# Design review: a minibinder against Enterococcus shikimate kinase

The target is shikimate kinase from Enterococcus.

Target sequence: MNAIVLIGFMGAGKTTVGRLLSQELDIPFIDFDQALVERLNMSIAEYFDQFGEEAFRNEETELLHEVMTQSAVLSTGGGIVLKELNRMALKQMKHVIFLQAEADTVYQRVLQDHNMVRPLAQRSQKDFIALYESRLPLYQEVATITVDTTKKTPETIVSELIDVVKEVL

Starting binder: MSSEKVEELAELLIKLGITNEVFDMLERIGESEGFNAGKMIAYTFAGREDPEYKKKLLEILEELEKKNEKLFDIYLRRAKRILEKQ

Predicted complex (target, then binder):
Amino acid sequence: MNAIVLIGFMGAGKTTVGRLLSQELDIPFIDFDQALVERLNMSIAEYFDQFGEEAFRNEETELLHEVMTQSAVLSTGGGIVLKELNRMALKQMKHVIFLQAEADTVYQRVLQDHNMVRPLAQRSQKDFIALYESRLPLYQEVATITVDTTKKTPETIVSELIDVVKEVL
Amino acid sequence: MSSEKVEELAELLIKLGITNEVFDMLERIGESEGFNAGKMIAYTFAGREDPEYKKKLLEILEELEKKNEKLFDIYLRRAKRILEKQ
């Protein structure tokens, strides 16, 4: 059985949904970045600095191949789709779940500082939305399932996913 | 008063703008050190035009330097490398 991989922008709820889904399916939950730190025996930043970007990206891709074959729910960092080799690996998977929300909902979850006296400038919101939209095709390229998370609880999202991931062909 | 390194990293982030490389870097700082990546990203975007947000960016970067100077130096070097590629 292949892993069930969660992808999406930061703030999409990947870890919360992933833990609940793993509990419902009674299989392990793997945080990809935590697993990467354990593999490297140092922080990701230290490895990147000591051995360089190419070496880091190769380790990232190798770990992805290793965990993809496990019967587990895998939570990934938002930038995992940026590297073509990672996208090629993800396309071989049965279950790549994109947790999607509308751009302005993601903006509110990630960038708003509720303690600020002044709201963020409109230009900053526009630039964030443009960045989010630039990643969207990459998530869509690899996703086998897209779930709109807007205004849904993690429990509702998991309930929707259970029906889909149990339907094996 | 912010250290010279903190001022340098803040100026580099503002100069580089929010590309996918810079965004990925800020995401990893937030995840690895428990900082709010969204705030760092927002303050970097806004700090280009608003000194109050640049001040808030400096405050977060000061906290990062105090918490983990080795990691701070790594990200300062990474920002410099990103600039050299442009």

All structures and outcomes described here are computed predictions, not experimental measurements.

## Trial 1: R28I/R48H

R28I/R48H likely disfavors complex formation relative to the starting design, which is retained. Binder Arg28 forms salt bridges with target Asp33 and Glu60 and lies against Ile44 and Phe56, whereas isoleucine keeps only the Phe56 contact. Binder His48 gives up a salt bridge to target Asp127. Losing these charge pairs probably matters, though the cost cannot be assigned to either replacement alone.

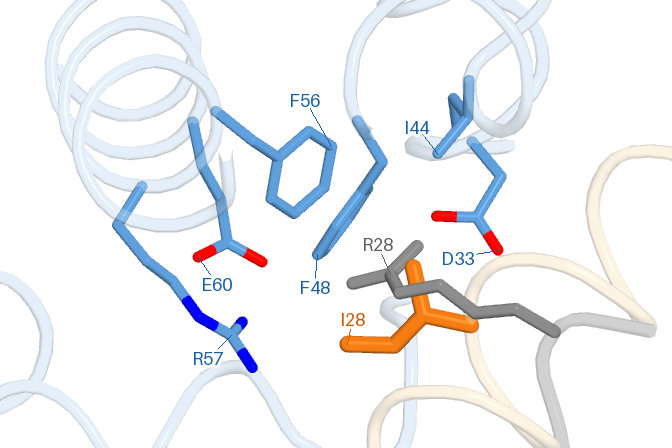
R28I near target Asp33, Phe56 and Glu60, with the old side chain in gray, the new one in orange and target residues in blue. The close-ups each come from a single predicted structure, whose polar contacts are dashed; the discussion ignores those that don't recur across predictions.

## Trial 2: N20L/R77Q

The predicted outcome of N20L/R77Q is a loss of target engagement, and the pair is dropped. Binder Asn20 touches target Leu82 and hydrogen-bonds to Arg135; leucine, unable to form side-chain hydrogen bonds, meets target Leu131 instead. Binder Gln77 loses the salt bridge to target Asp49. The new hydrophobic contact apparently does not repay the polar ones removed.

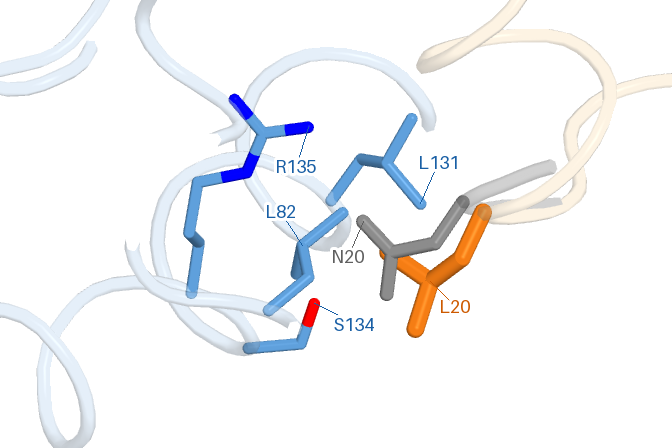
N20L among target Leu82, Leu131, Ser134 and Arg135.

## Trial 3: R28K/E49K

When R28K/E49K is modeled, the complex is destabilized, so the starting design stands. Binder Lys28 still pairs with target Asp33 but no longer reaches Glu60, Ile44 or Phe56. Reversing the charge at binder position 49 removes a salt bridge to target Arg123. Arginine's broad, forked tip may do more at position 28 than charge alone, although the second replacement clouds that reading.

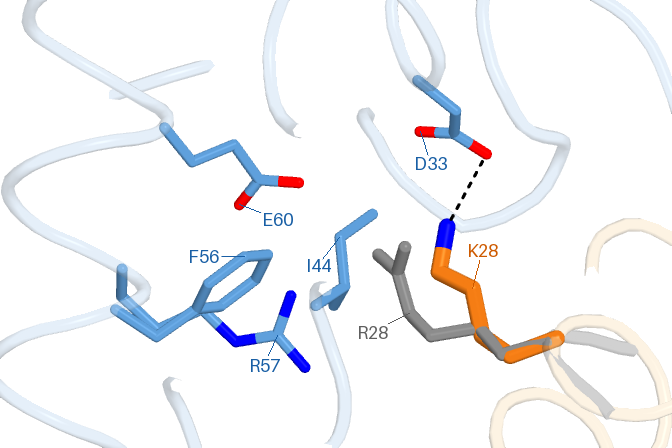
R28K with target Asp33, Ile44, Phe56 and Glu60.

## Trial 4: D50P

Checked in silico, D50P looks like a wash and is not kept. Asp50, in a binder loop, forms a salt bridge with target Arg118, while proline makes no lasting target contact. That charge pair seems dispensable.

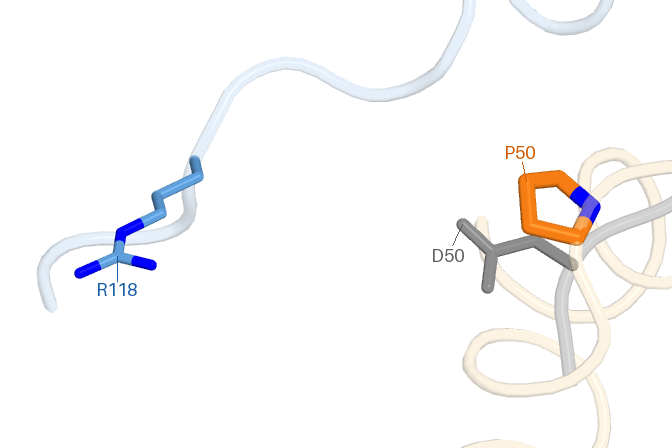
D50P beside target Arg118.

## Trial 5: Y53M

The Y53M variant is predicted to engage the target about as strongly as the starting design and is set aside. Tyr53, on binder helix 4, rests against target Met116 and Leu120 and hydrogen-bonds to the Arg118 backbone. Methionine retains only the Met116 contact, suggesting that the ring and hydroxyl add little.

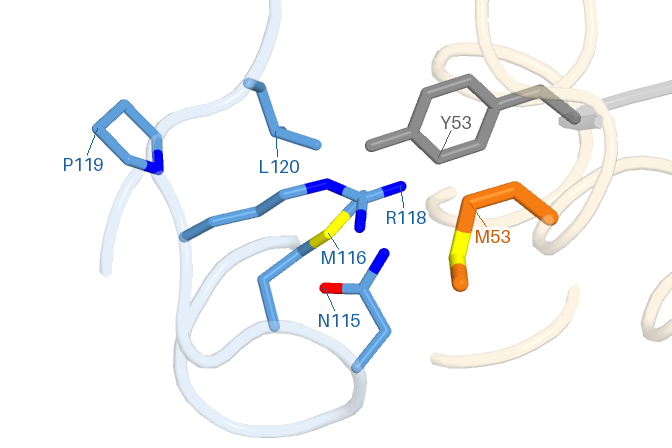
Y53M near target Met116, Arg118 and Leu120.

## Trial 6: R48F

R48F likely leaves complex formation unaffected and is not adopted. Arg48, on binder helix 3, pairs with target Asp127 but also sits near the positive Arg123. Phenylalanine loses the salt bridge and leans against Arg123, so added packing and relief from repulsion may offset the lost attraction.

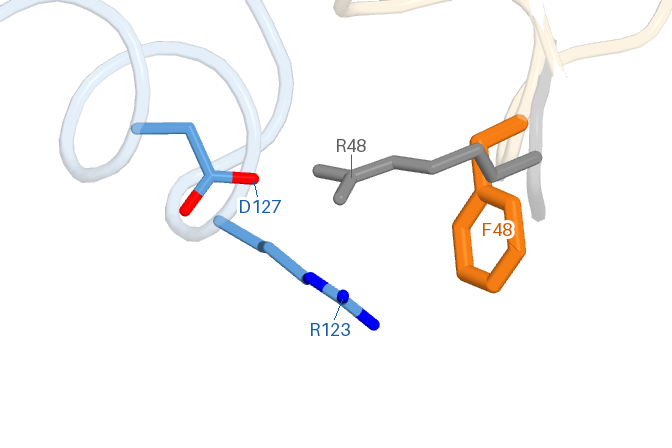
R48F with target Arg123 and Asp127.

## Trial 7: A46N/E52G

For A46N/E52G, the computed outcome is essentially no change in engagement, and neither replacement is kept. Binder Ala46 hydrogen-bonds through its backbone to target Ser124; asparagine instead touches target Leu120 and bonds to the Ala121 backbone. Binder Gly52 loses glutamate's packing and salt bridge with target Arg118. These changes may cancel, or each may matter little.

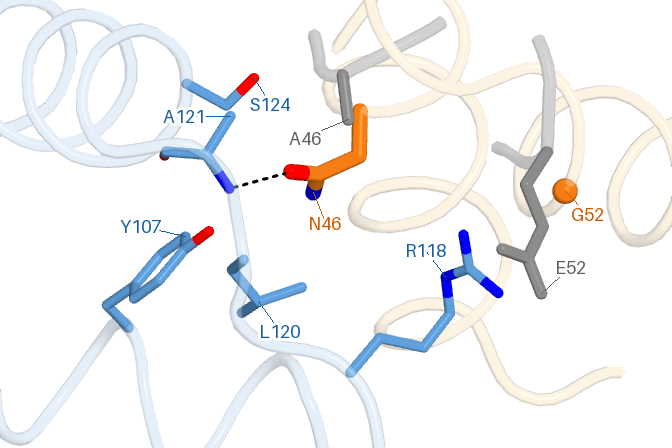
A46N/E52G near target Arg118, Leu120, Ala121 and Ser124.

## Trial 8: A46I

Modeling A46I leaves the complex about as stable as before, so alanine stays. The larger side chain reaches target Met116, but the backbone hydrogen bond to target Ser124 disappears. Extra hydrophobic bulk here seems to exchange contacts without net benefit.

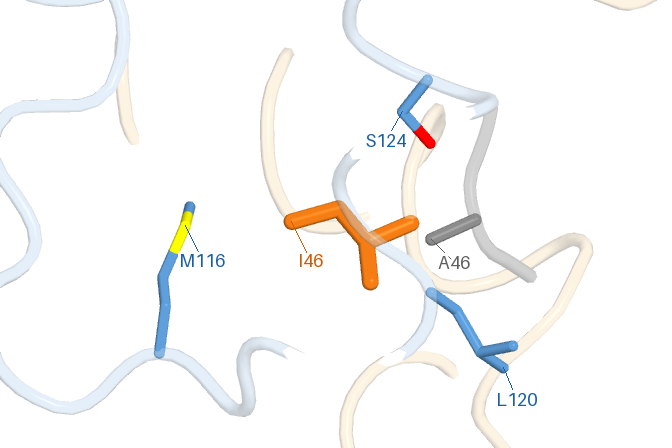
A46I near target Met116, Leu120 and Ser124.

## Trial 9: F45L

In silico, F45L looks like a binder upgrade, and it becomes the best design so far. Phe45, on binder helix 3, lies against target Ser124, Asp127 and Phe128, and leucine keeps the last two. Elsewhere, binder Glu27 trades its salt bridge with target Arg135 for contact with Gly77 and Gly78, including a hydrogen bond to the Gly78 backbone. The smaller hydrophobic side chain may let the binder settle more comfortably.

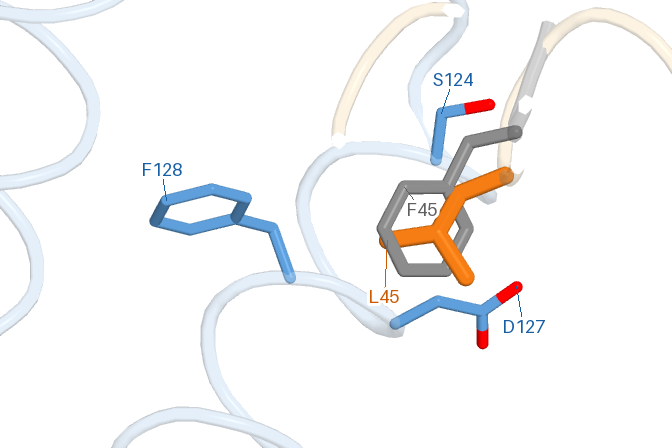
F45L with target Ser124, Asp127 and Phe128.

## Trial 10: V22Q/R78L

The V22Q/R78L variant is expected to engage the target more strongly than the best design so far, and both replacements carry forward. Binder position 22 has no persistent target contact before or after. Binder Arg78 touches target Phe48 but lies near the positive Arg57; leucine removes that charge and makes no stable contact in this model.

The binder shifts, its Asn20 gaining a hydrogen bond to target Ser134 and its Asp24 one to the backbone of target Gly79. Reduced repulsion could explain the gain, but neither replacement is tested alone.

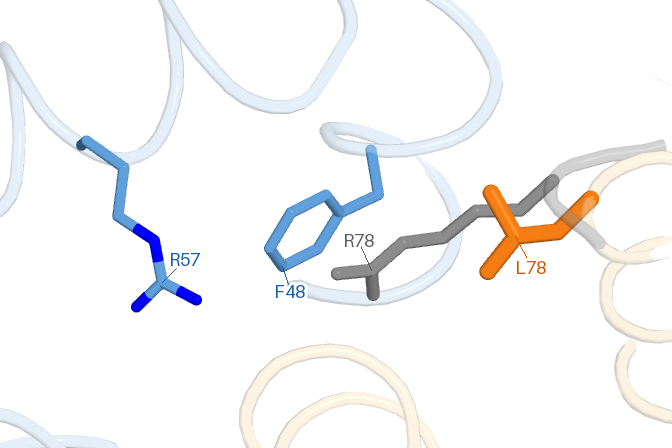
R78L near target Phe48 and Arg57.

## Trial 11: S32D/R81Y

S32D/R81Y likely makes complex formation less favorable and is discarded. Binder position 32 touches target Ile44 as either serine or aspartate. Binder Arg81 holds target Asp49 through a salt bridge, packing and a hydrogen bond to its backbone, all of which tyrosine loses. That is the most visible explanation, though a charge beside the hydrophobic Ile44 could also cost something.

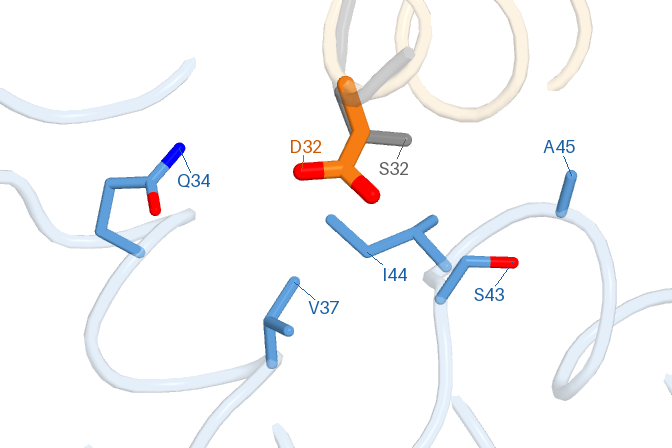
S32D near target Ser43, Ile44 and Ala45.

## Trial 12: R48K/E49D

The predicted outcome of R48K/E49D is improved engagement, and the pair joins the best design so far. Binder Lys48 preserves the salt bridge to target Asp127, while shortening binder Glu49 to aspartate removes a marginal contact with target Arg123. Elsewhere, binder Glu33 comes to rest on target Ala45. These small differences do not clearly explain the gain.

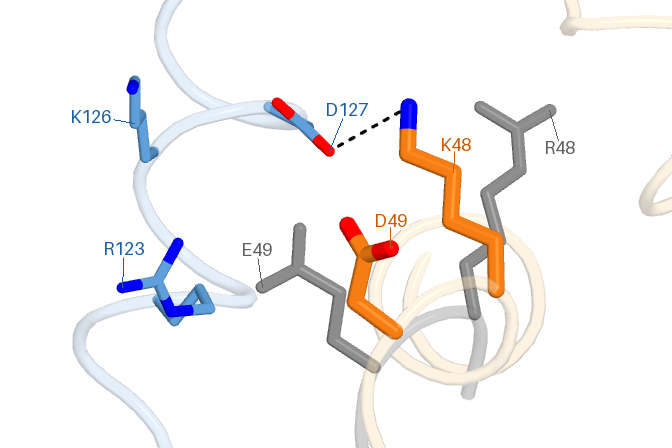
R48K/E49D with target Arg123, Lys126 and Asp127.

## Trial 13: K39P/Y53Q

When K39P/Y53Q is modeled, the complex is about as stable as before, and the pair is left out. Binder Lys39 lies against target Leu111 and hydrogen-bonds to its backbone, whereas proline only grazes Val110 and Leu111. Binder Gln53 loses contact with target Met116. New hydrogen bonds, from binder Ser32 to the target Ala45 backbone and from binder Asn36 to target Asp113, may compensate.

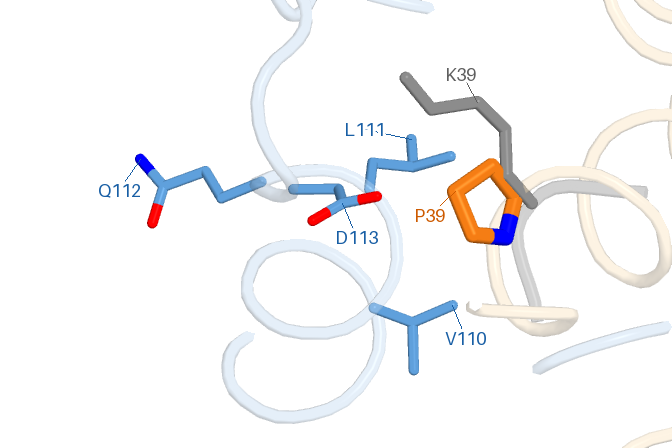
K39P beside target Val110, Leu111, Gln112 and Asp113.

## Trial 14: E62A

Computationally, E62A looks like an even trade and is not kept. Neither glutamate nor alanine at this site on binder helix 4 holds a target contact, which fits the result. Binder Tyr53 loses touch with target Met116 at no apparent cost.

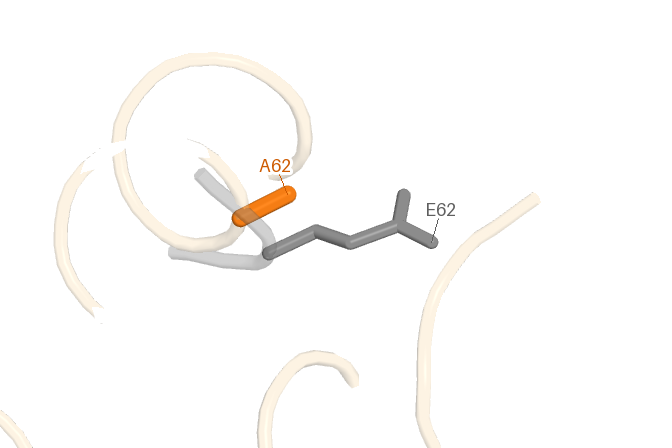
E62A, with no target residue close enough to be drawn.

## Trial 15: K39P

The K39P variant is predicted to bind about as strongly as the best design so far, so lysine stays. Proline again gives up the hydrogen bond to target Leu111 for a glancing contact, and binder Ser32 again bonds to the target Ala45 backbone. The lysine's contacts appear replaceable.

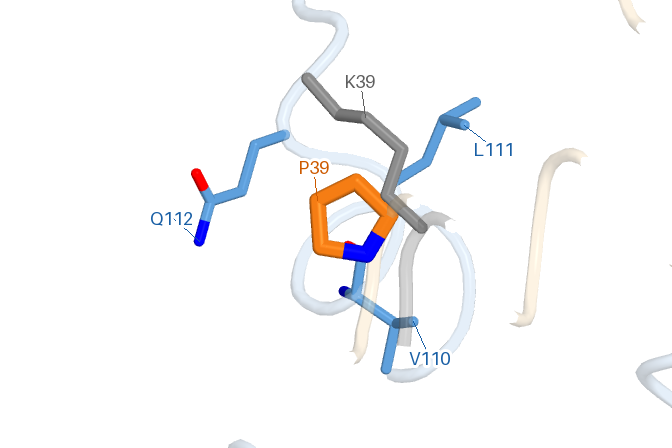
K39P near target Val110, Leu111 and Gln112.

## Trial 16: T44V/Y53Q

T44V/Y53Q likely makes little difference to complex formation and is not adopted. Binder position 44 has no sustained target contact as threonine or valine. Binder Gln53 again loses tyrosine's contact with target Met116, further suggesting that this contact contributes little.

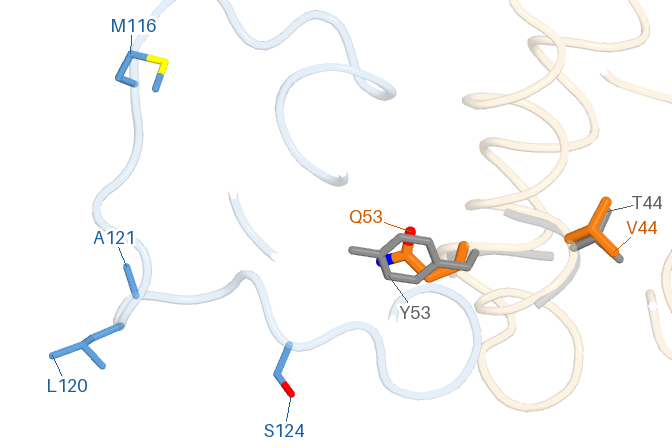
T44V/Y53Q near target Met116, Leu120, Ala121 and Ser124.

## Trial 17: K39P/L58A

The computed outcome of K39P/L58A is a large loss of engagement, and the pair is rejected. Binder Pro39 now meets target His114 instead of Leu111. Binder Glu21 loses its backbone hydrogen bond to target Arg57, and binder Lys48 its salt bridge to target Asp127.

Position 58, on binder helix 4, holds no target contact in either form. Since K39P alone is neutral, suspicion falls on L58A or the combination, perhaps because removing leucine loosens the binder's own packing.

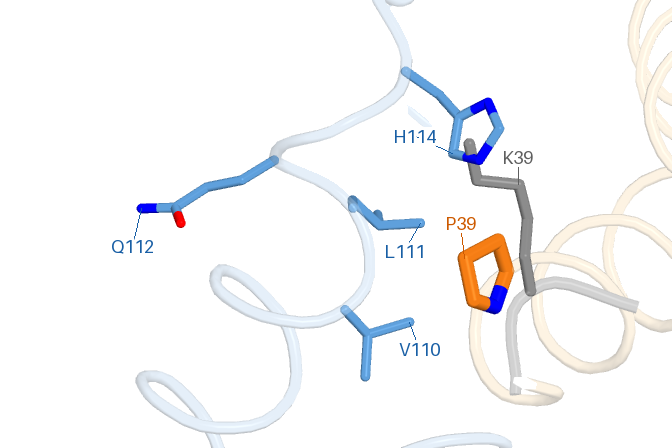
K39P with target Val110, Leu111, Gln112 and His114.

## Trial 18: K48R/L78R

When K48R/L78R is modeled, the complex is strongly destabilized, so neither reversion is kept. Binder Arg48 still pairs with target Asp127 but brings its charge against target Arg123. Binder Leu78, which by now rests on target Phe48, gives way to an arginine with no lasting contact.

The binder shifts, losing hydrogen bonds from its Asn20 to the target Leu131 backbone and from its Glu21 backbone to target Arg57. Repulsion and lost packing may both contribute, but their shares are unresolved.

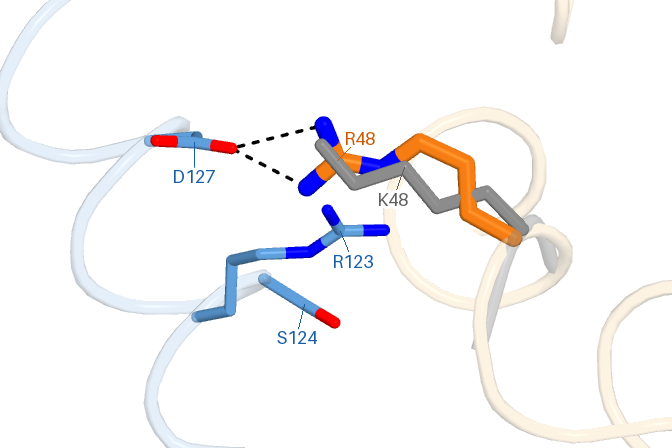
K48R near target Arg123, Ser124 and Asp127, with the old binder laid onto the new pose.

## The final design: V22Q/F45L/R48K/E49D/R78L

The best design overall comes from trial 12. It is predicted to engage the target far better than the starting binder, with a confidently modeled interface.

Final binder: MSSEKVEELAELLIKLGITNEQFDMLERIGESEGFNAGKMIAYTLAGKDDPEYKKKLLEILEELEKKNEKLFDIYLRLAKRILEKQ

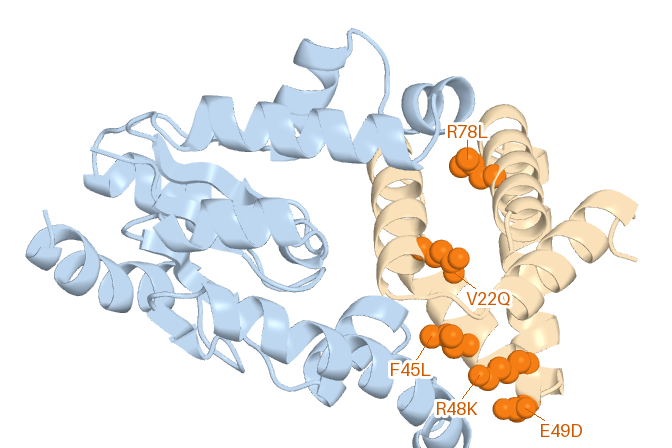
The whole final complex, with the target in pale blue, the binder in pale orange and side chains that differ from the start as orange spheres.

## What this target wants from a binder

On binder helix 2, the predictions favor asparagine at 20, hydrogen-bonding to target Leu131, Ser134 and Arg135, and arginine at 28, bridging target Asp33 and Glu60. Binder Phe23 sits among target Phe9, Met10, Phe128 and Leu131, and binder Asp24 pairs with target Arg57; both look central, though neither is varied.

On binder helix 3, leucine is favored over phenylalanine at 45, against target Phe128, and this is the only gain traced to a single replacement. Paired replacements support lysine at binder position 48, facing target Asp127, with aspartate at 49. On helix 5 they support leucine at 78, beside target Phe48 and introduced together with binder Gln22, and arginines at 77 and 81 to hold target Asp49.

Binder positions 39, 44, 46, 50, 52, 53 and 62 can accept changes, but show no predicted gain. The predictions argue against stripping the polar contacts at binder positions 20, 28, 77 and 81, restoring arginines at both 48 and 78, or trimming binder Leu58 alongside K39P. Positive charge seems best placed where it meets the target's acidic residues, with care needed near target Arg57 and Arg123.